# Side-chain swaps in an antibody Fv against XisI

The target was the XisI protein from Bacteroidota, possibly a single domain of it. The site combined loops around Y24, R75–P79 and F99 with helix residues Y18, D82, E83 and E86 and strand residues including R46, H50 and K53.

Target sequence: MAKALKYEKAIINFLNEYSQIKPYGFKNVNNQVIIDKKNQHYQLIRVGWHERKHVHYAVFHFDIIDGKIWIQQNRTDRPVVDELVELGIPEKDIVVACFTPVEMPEQAAA

Starting Fv: VH: QVQLVESGPGRVKPSQTLSLTCTVSGDSISNGAYSQNWIRQPAGKELEWIGRISYRGYTNYNPSLKSRVTISVDRSKNEFSLTLNSVTAADTAVYFCGRSFDDGSFAYWGQGTLVTVSS VL: AIQMTQSPSTLSASVGDRVTITCRASQDLDLRLAWYQQKPGKAPKLLIYDASSLESGVPTRFSGSGSGTEFTLTISSLQPDDFASYYCQQGSYYSTFGRGTKVEIK

All structures and outcomes here were predicted by models, and none was measured experimentally. Numbering is sequential along each chain, and residues without a heavy-chain or light-chain label belong to the target. Each variant was built on, and compared with, the template: the best design so far.

## Variant 1

Heavy-chain A33→V and heavy-chain S35→K replaced CDR-H1 residues that grazed I21 and D77, respectively. Predicted binding was weaker. No reliable pose emerged, so the cause remained unclear.

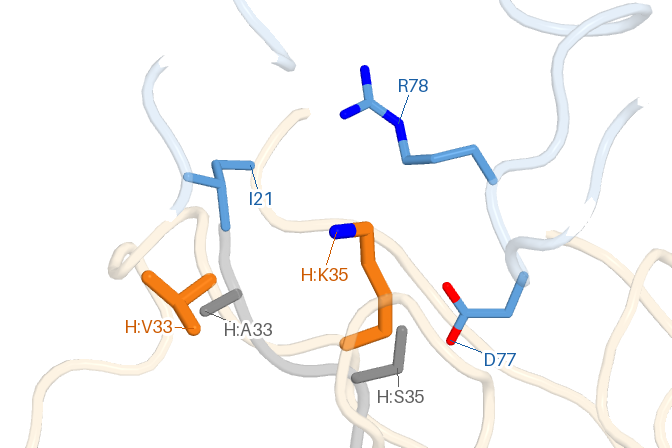
Heavy-chain A33→V and S35→K near target I21, D77 and R78, with old side chains gray, new ones orange and target residues blue. The close-ups each come from a single predicted structure, whose polar contacts are dashed; the text counts only contacts that most of the models share.

## Variant 2

Heavy-chain G32→T changed a glycine that brushed I21, while heavy-chain R56→F removed an arginine salt-bridged to E17 but close to the like-charged R78. The pair was expected to reduce affinity. Losing the salt bridge may have mattered, but the complex was too uncertain to tell.

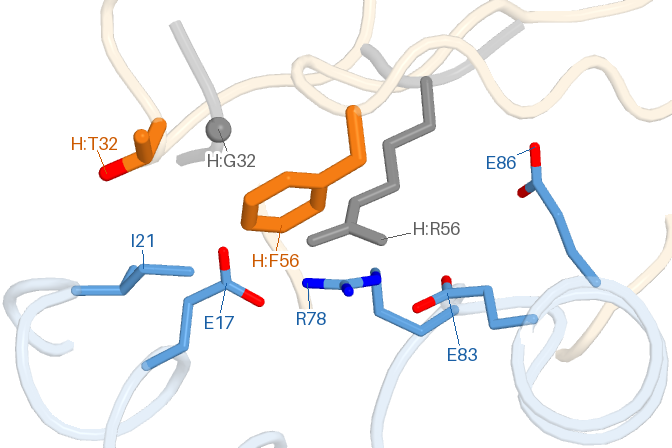
Heavy-chain R56→F and G32→T with target E17, I21, R78, E83 and E86.

## Variant 3

Heavy-chain Y58→K replaced a ring that lay against P79, D82, E83 and E86 and hydrogen-bonded to E86. Heavy-chain D102→L replaced a CDR-H3 acid that paired with R46, hydrogen-bonded to Y18, touched T76 and met D77 backbone to backbone. Light-chain S52→N altered a hydrogen-bond partner of K53.

This variant was predicted to bind far more weakly and could not be placed confidently. Leucine cannot reproduce a carboxylate's polar bonds, one plausible cause alongside the lost ring.

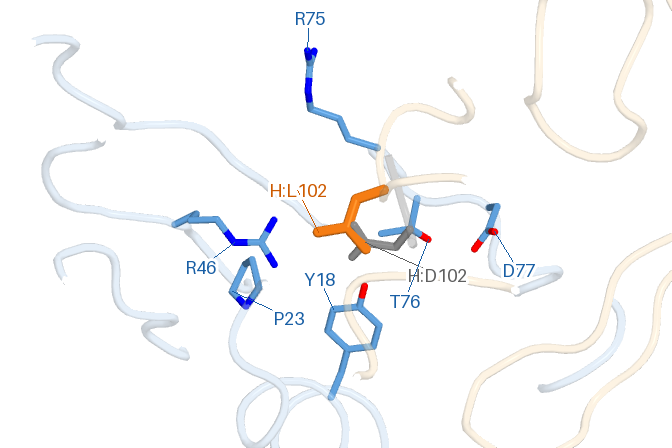
Heavy-chain D102→L among target Y18, R46, T76 and D77.

## Variant 4

Heavy-chain F101→I exchanged a ring resting on P23 and Y24, and light-chain S53→N enlarged a serine that skimmed F26, H50 and K53. Predicted binding was much stronger, and both swaps entered the template.

The isoleucine kept the Y24 contact, while the asparagine leaned on H50 and hydrogen-bonded to K53. Among other shifts, heavy-chain S100 gained a hydrogen bond to D77 and light-chain Y49 left F26. The Fv may have settled into a better fit, though neither swap was tested alone.

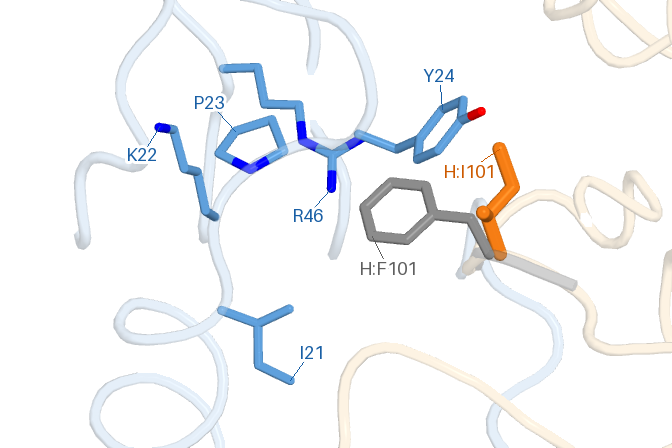
Heavy-chain F101→I beside target P23, Y24 and R46.

## Variant 5

Heavy-chain S35→T added a methyl group near D77, and light-chain D30→E lengthened an acid paired with R75. Predicted binding was essentially unchanged, so the template stayed. Both old contacts persisted, consistent with conservative chemistry; new ones elsewhere, to P79 and K53, brought no evident benefit.

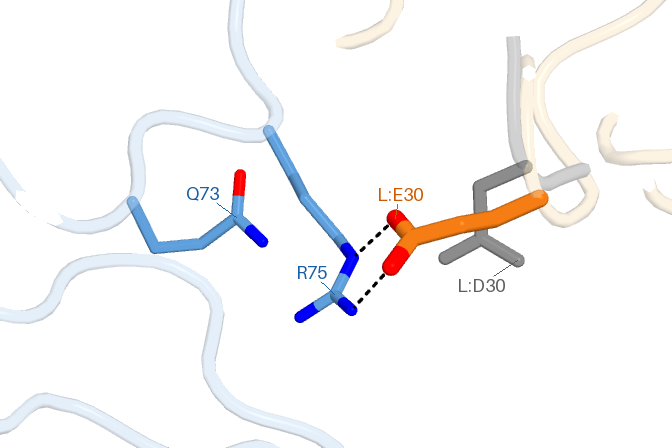
Light-chain D30→E with target Q73 and R75.

## Variant 6

Heavy-chain I101→M and light-chain Y49→G changed residues that both rested against Y24. Together they were expected to reduce affinity sharply. Methionine still reached Y24, but glycine made no lasting contact. Removing the framework ring probably left Y24 less enclosed, although the methionine may also have contributed.

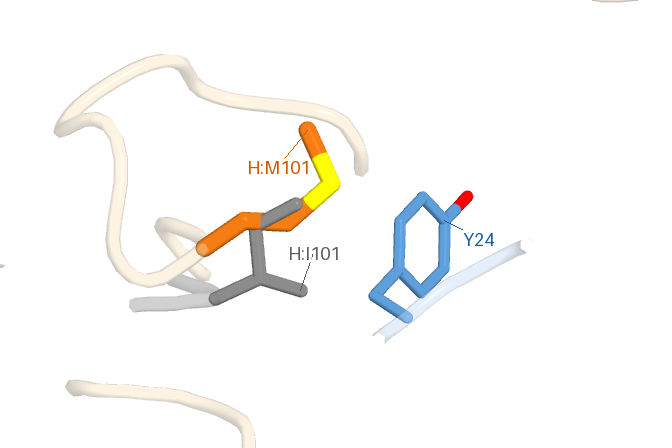
Heavy-chain I101→M next to target Y24.

## Variant 7

Heavy-chain Y55→A, S100→Y and D102→G replaced residues bonded, respectively, to target R78, to D77, and to Y18, R46 and D77. Light-chain S52→M replaced a hydrogen-bond partner of K53. The variant was predicted to bind more weakly.

Alanine lost R78, and glycine kept only the backbone bond to D77. Tyrosine and methionine touched D77 and K53 without hydrogen bonding. These polar losses apparently outweighed gains at neighboring positions.

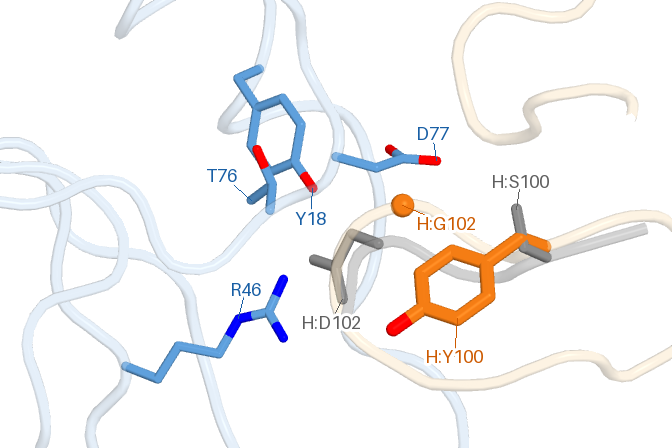
Heavy-chain D102→G and S100→Y with target Y18, R46, T76 and D77.

## Variant 8

Heavy-chain Y55→H shrank a ring that lay against and hydrogen-bonded to R78; light-chain L31→T replaced a leucine with no consistent target contact. The swaps were expected to enhance affinity and were carried forward.

Histidine only grazed R78, but threonine hydrogen-bonded to R75. An added polar partner for that arginine may have more than repaid the loss at R78.

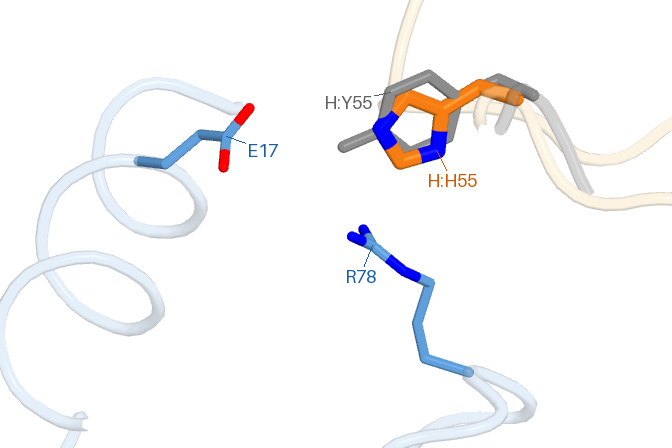
Heavy-chain Y55→H near target E17 and R78.

## Variant 9

Heavy-chain G32→W and H55→Q changed residues that skimmed target R78, the glycine also brushing I21. Heavy-chain Y58→K removed the ring spanning P79, D82, E83 and E86, and light-chain R32→W removed a positive charge pressed against R75. Predicted binding was weaker.

The heavy-chain tryptophan reached E17, Y18 and I21, and the light-chain one covered R75 and T76. Lysine, however, touched only E86, suggesting that a complementary charge was a poor substitute for broad ring packing.

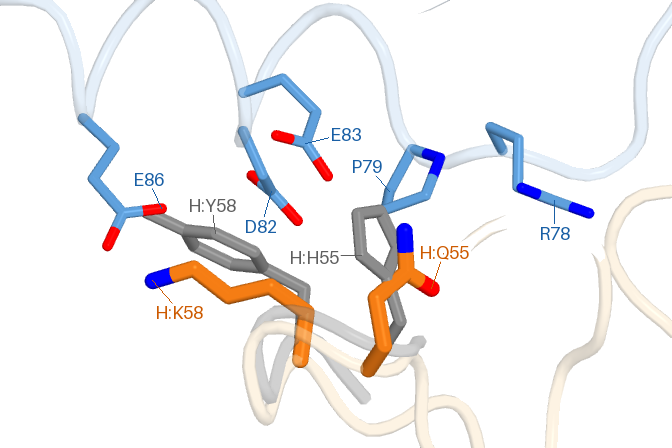
Heavy-chain Y58→K and H55→Q with target R78, P79, D82, E83 and E86.

## Variant 10

Heavy-chain G32→Y and S35→F put rings where small residues had brushed target I21, R78 and D77. Heavy-chain Y58→S removed the ring over P79 and the acidic helix, and heavy-chain I101→L reshaped a Y24 contact. The result was predicted to bind much more weakly. No dependable pose was found, leaving CDR-H1 crowding and lost packing as conjectures.

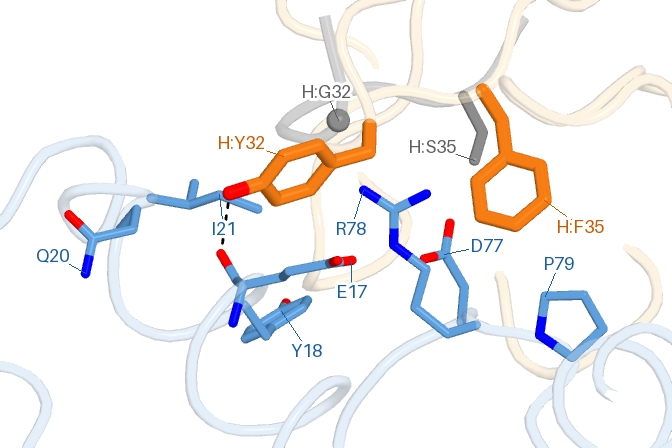
Heavy-chain G32→Y and S35→F near target Y18, I21, D77 and R78.

## Variant 11

Heavy-chain S35→V removed a hydroxyl near D77, while heavy-chain I101→T and A107→N added polarity against target Y24. This combination was expected to reduce affinity.

Both new polar residues touched Y24, the asparagine adding a hydrogen bond. Valine pressed on D77, which lost its salt bridge to heavy-chain R52. A less polar setting for that acid, or thinner hydrophobic cover for Y24, could explain the decline.

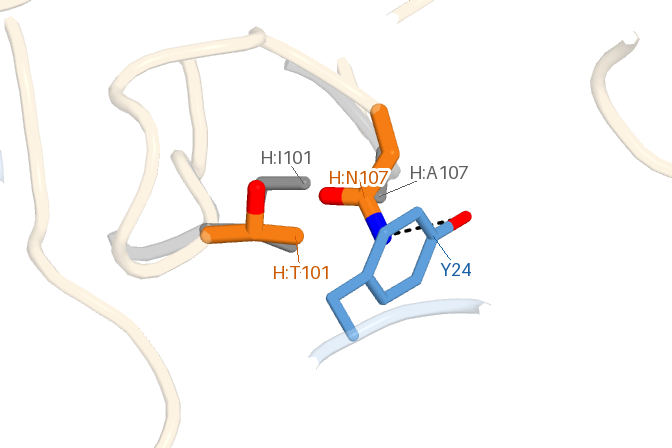
Heavy-chain I101→T and A107→N around target Y24.

## Variant 12

Heavy-chain I101→W enlarged a Y24 contact, and light-chain G91→Y replaced a glycine that just reached D77. Predicted binding was far weaker. Tryptophan spread over K22, P23 and Y24, the tyrosine found no stable partner, and heavy-chain Y58 lost E83. The added bulk may have disturbed how the Fv sat.

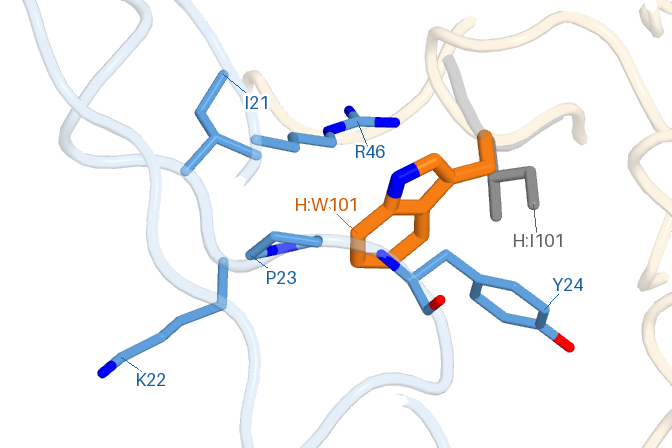
Heavy-chain I101→W beside target K22, P23 and Y24.

## Variant 13

Heavy-chain S35→T and S100→N changed serines that, respectively, grazed and hydrogen-bonded to target D77. Expected affinity hardly moved, and neither swap was kept. Both new residues hydrogen-bonded to D77, but heavy-chain R52 stopped packing there, perhaps cancelling the gain.

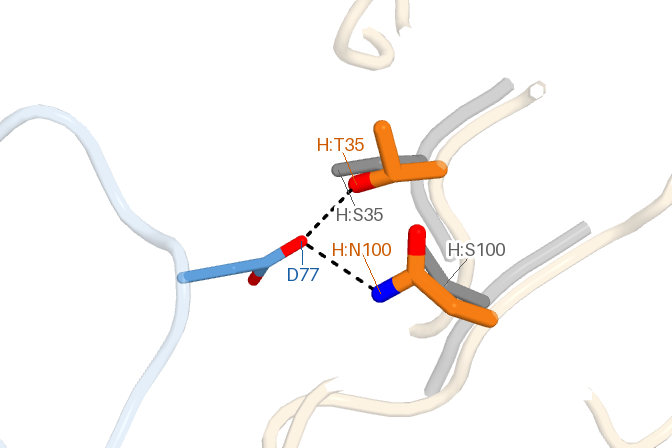
Heavy-chain S100→N and S35→T with target D77.

## Variant 14

Heavy-chain G32→P replaced the glycine near I21 and R78, heavy-chain Y58→F deleted the hydroxyl from the ring bonded to E86, and light-chain R32→Q neutralized the charge against R75. This variant was predicted to bind more tightly and became the template.

Proline nestled against I21 and formed a backbone hydrogen bond with R78. Phenylalanine kept the ring's packing without the E86 bond, and glutamine hydrogen-bonded to the R75 backbone. A stiffer loop and reduced repulsion were both plausible contributors.

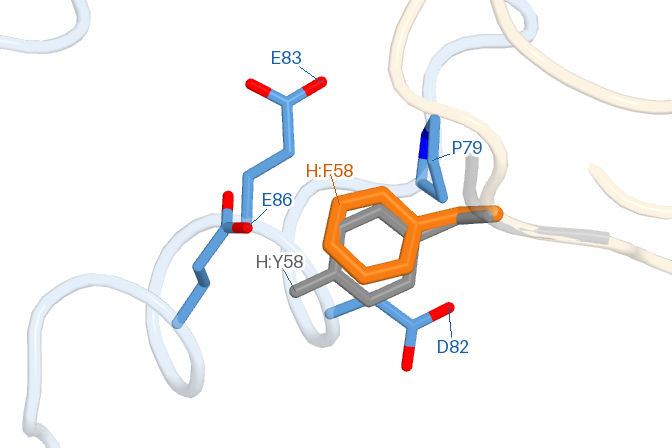
Heavy-chain Y58→F with target P79, D82, E83 and E86.

## Variant 15

Heavy-chain D102→E lengthened the acid engaging Y18, R46, T76 and D77, and heavy-chain S100→A removed a hydroxyl bonded to D77. Heavy-chain N60→T changed a residue without a regular target partner, while light-chain Y93→K replaced a ring on F99. Predicted binding was stronger, and all four swaps joined the template.

Glutamate preserved the aspartate's contacts, lysine still lay on F99, and threonine stayed unengaged. Alanine only brushed D77, but heavy-chain S35 took over the hydrogen bond, and heavy-chain H55 settled against R78. These contacts did not single out a cause.

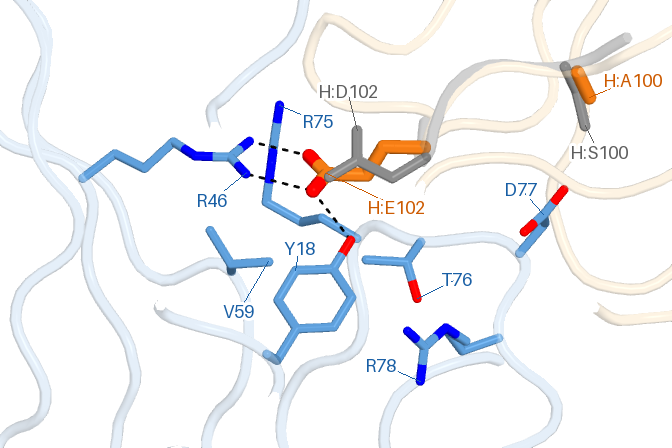
Heavy-chain D102→E and S100→A among target Y18, R46, T76 and D77.

## Variant 16

Heavy-chain Y34→I changed a residue skimming Y24, and light-chain N53→L removed a hydrogen-bond partner of target K53. Predicted binding stayed about level, and the template was retained. Isoleucine made no persistent contact, while leucine met F26, possibly offsetting the K53 bonds lost here and at light-chain S52.

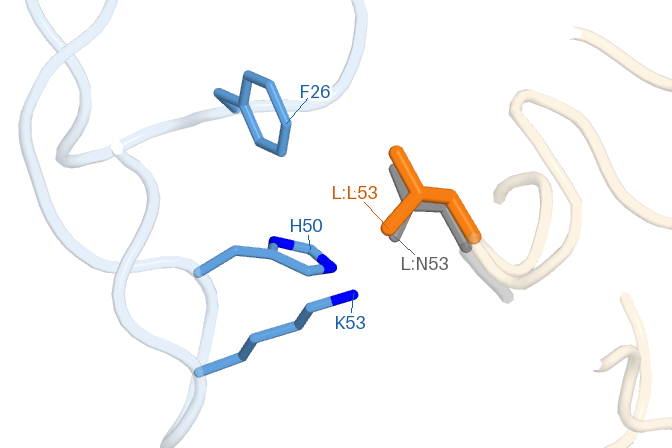
Light-chain N53→L near target F26, H50 and K53.

## The resulting design

Variant 15 was the best overall and was predicted to bind far more tightly than the starting Fv. It combined the swaps of variants 4, 8, 14 and 15.

Final Fv: VH: QVQLVESGPGRVKPSQTLSLTCTVSGDSISNPAYSQNWIRQPAGKELEWIGRISHRGFTTYNPSLKSRVTISVDRSKNEFSLTLNSVTAADTAVYFCGRAIEDGSFAYWGQGTLVTVSS VL: AIQMTQSPSTLSASVGDRVTITCRASQDLDTQLAWYQQKPGKAPKLLIYDASNLESGVPTRFSGSGSGTEFTLTISSLQPDDFASYYCQQGSKYSTFGRGTKVEIK

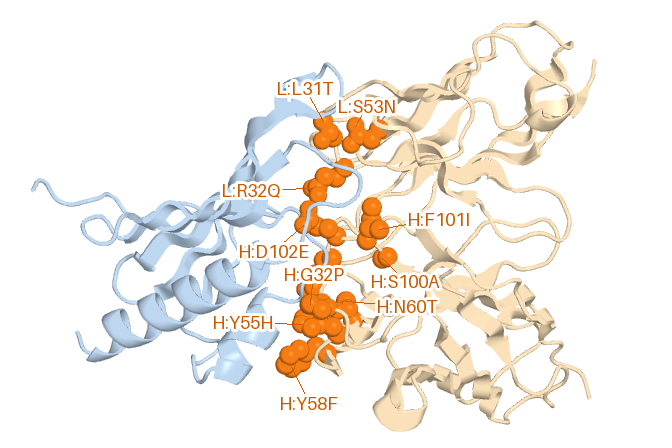
The final complex, with the target pale blue, the binder pale orange and side chains that differ from the start as orange spheres.

## What the predictions favored

Because swaps always came in groups, these preferences were inferences. On the heavy chain, the predictions favored an acid at 102 for target Y18 and R46, and an aromatic ring at 58 across P79 and the acidic helix, its hydroxyl dispensable. They also favored isoleucine at heavy-chain 101 against Y24, proline at heavy-chain 32 against I21, and a small hydrogen-bond donor for D77 at heavy-chain 35 or 100.

On the light chain, they favored acidic or neutral polar residues at 30–32 around target R75 and tyrosine at 49 against Y24. Polar residues at light-chain 52 and 53 suited target K53, although leucine at the latter position was tolerated.

The changes to avoid, all seen in variants with weaker predicted binding, were removing the heavy-chain 102 acid, stripping the rings from heavy-chain 58 or light-chain 49, and placing large side chains at heavy-chain 32, 35 or 101 or light-chain 91.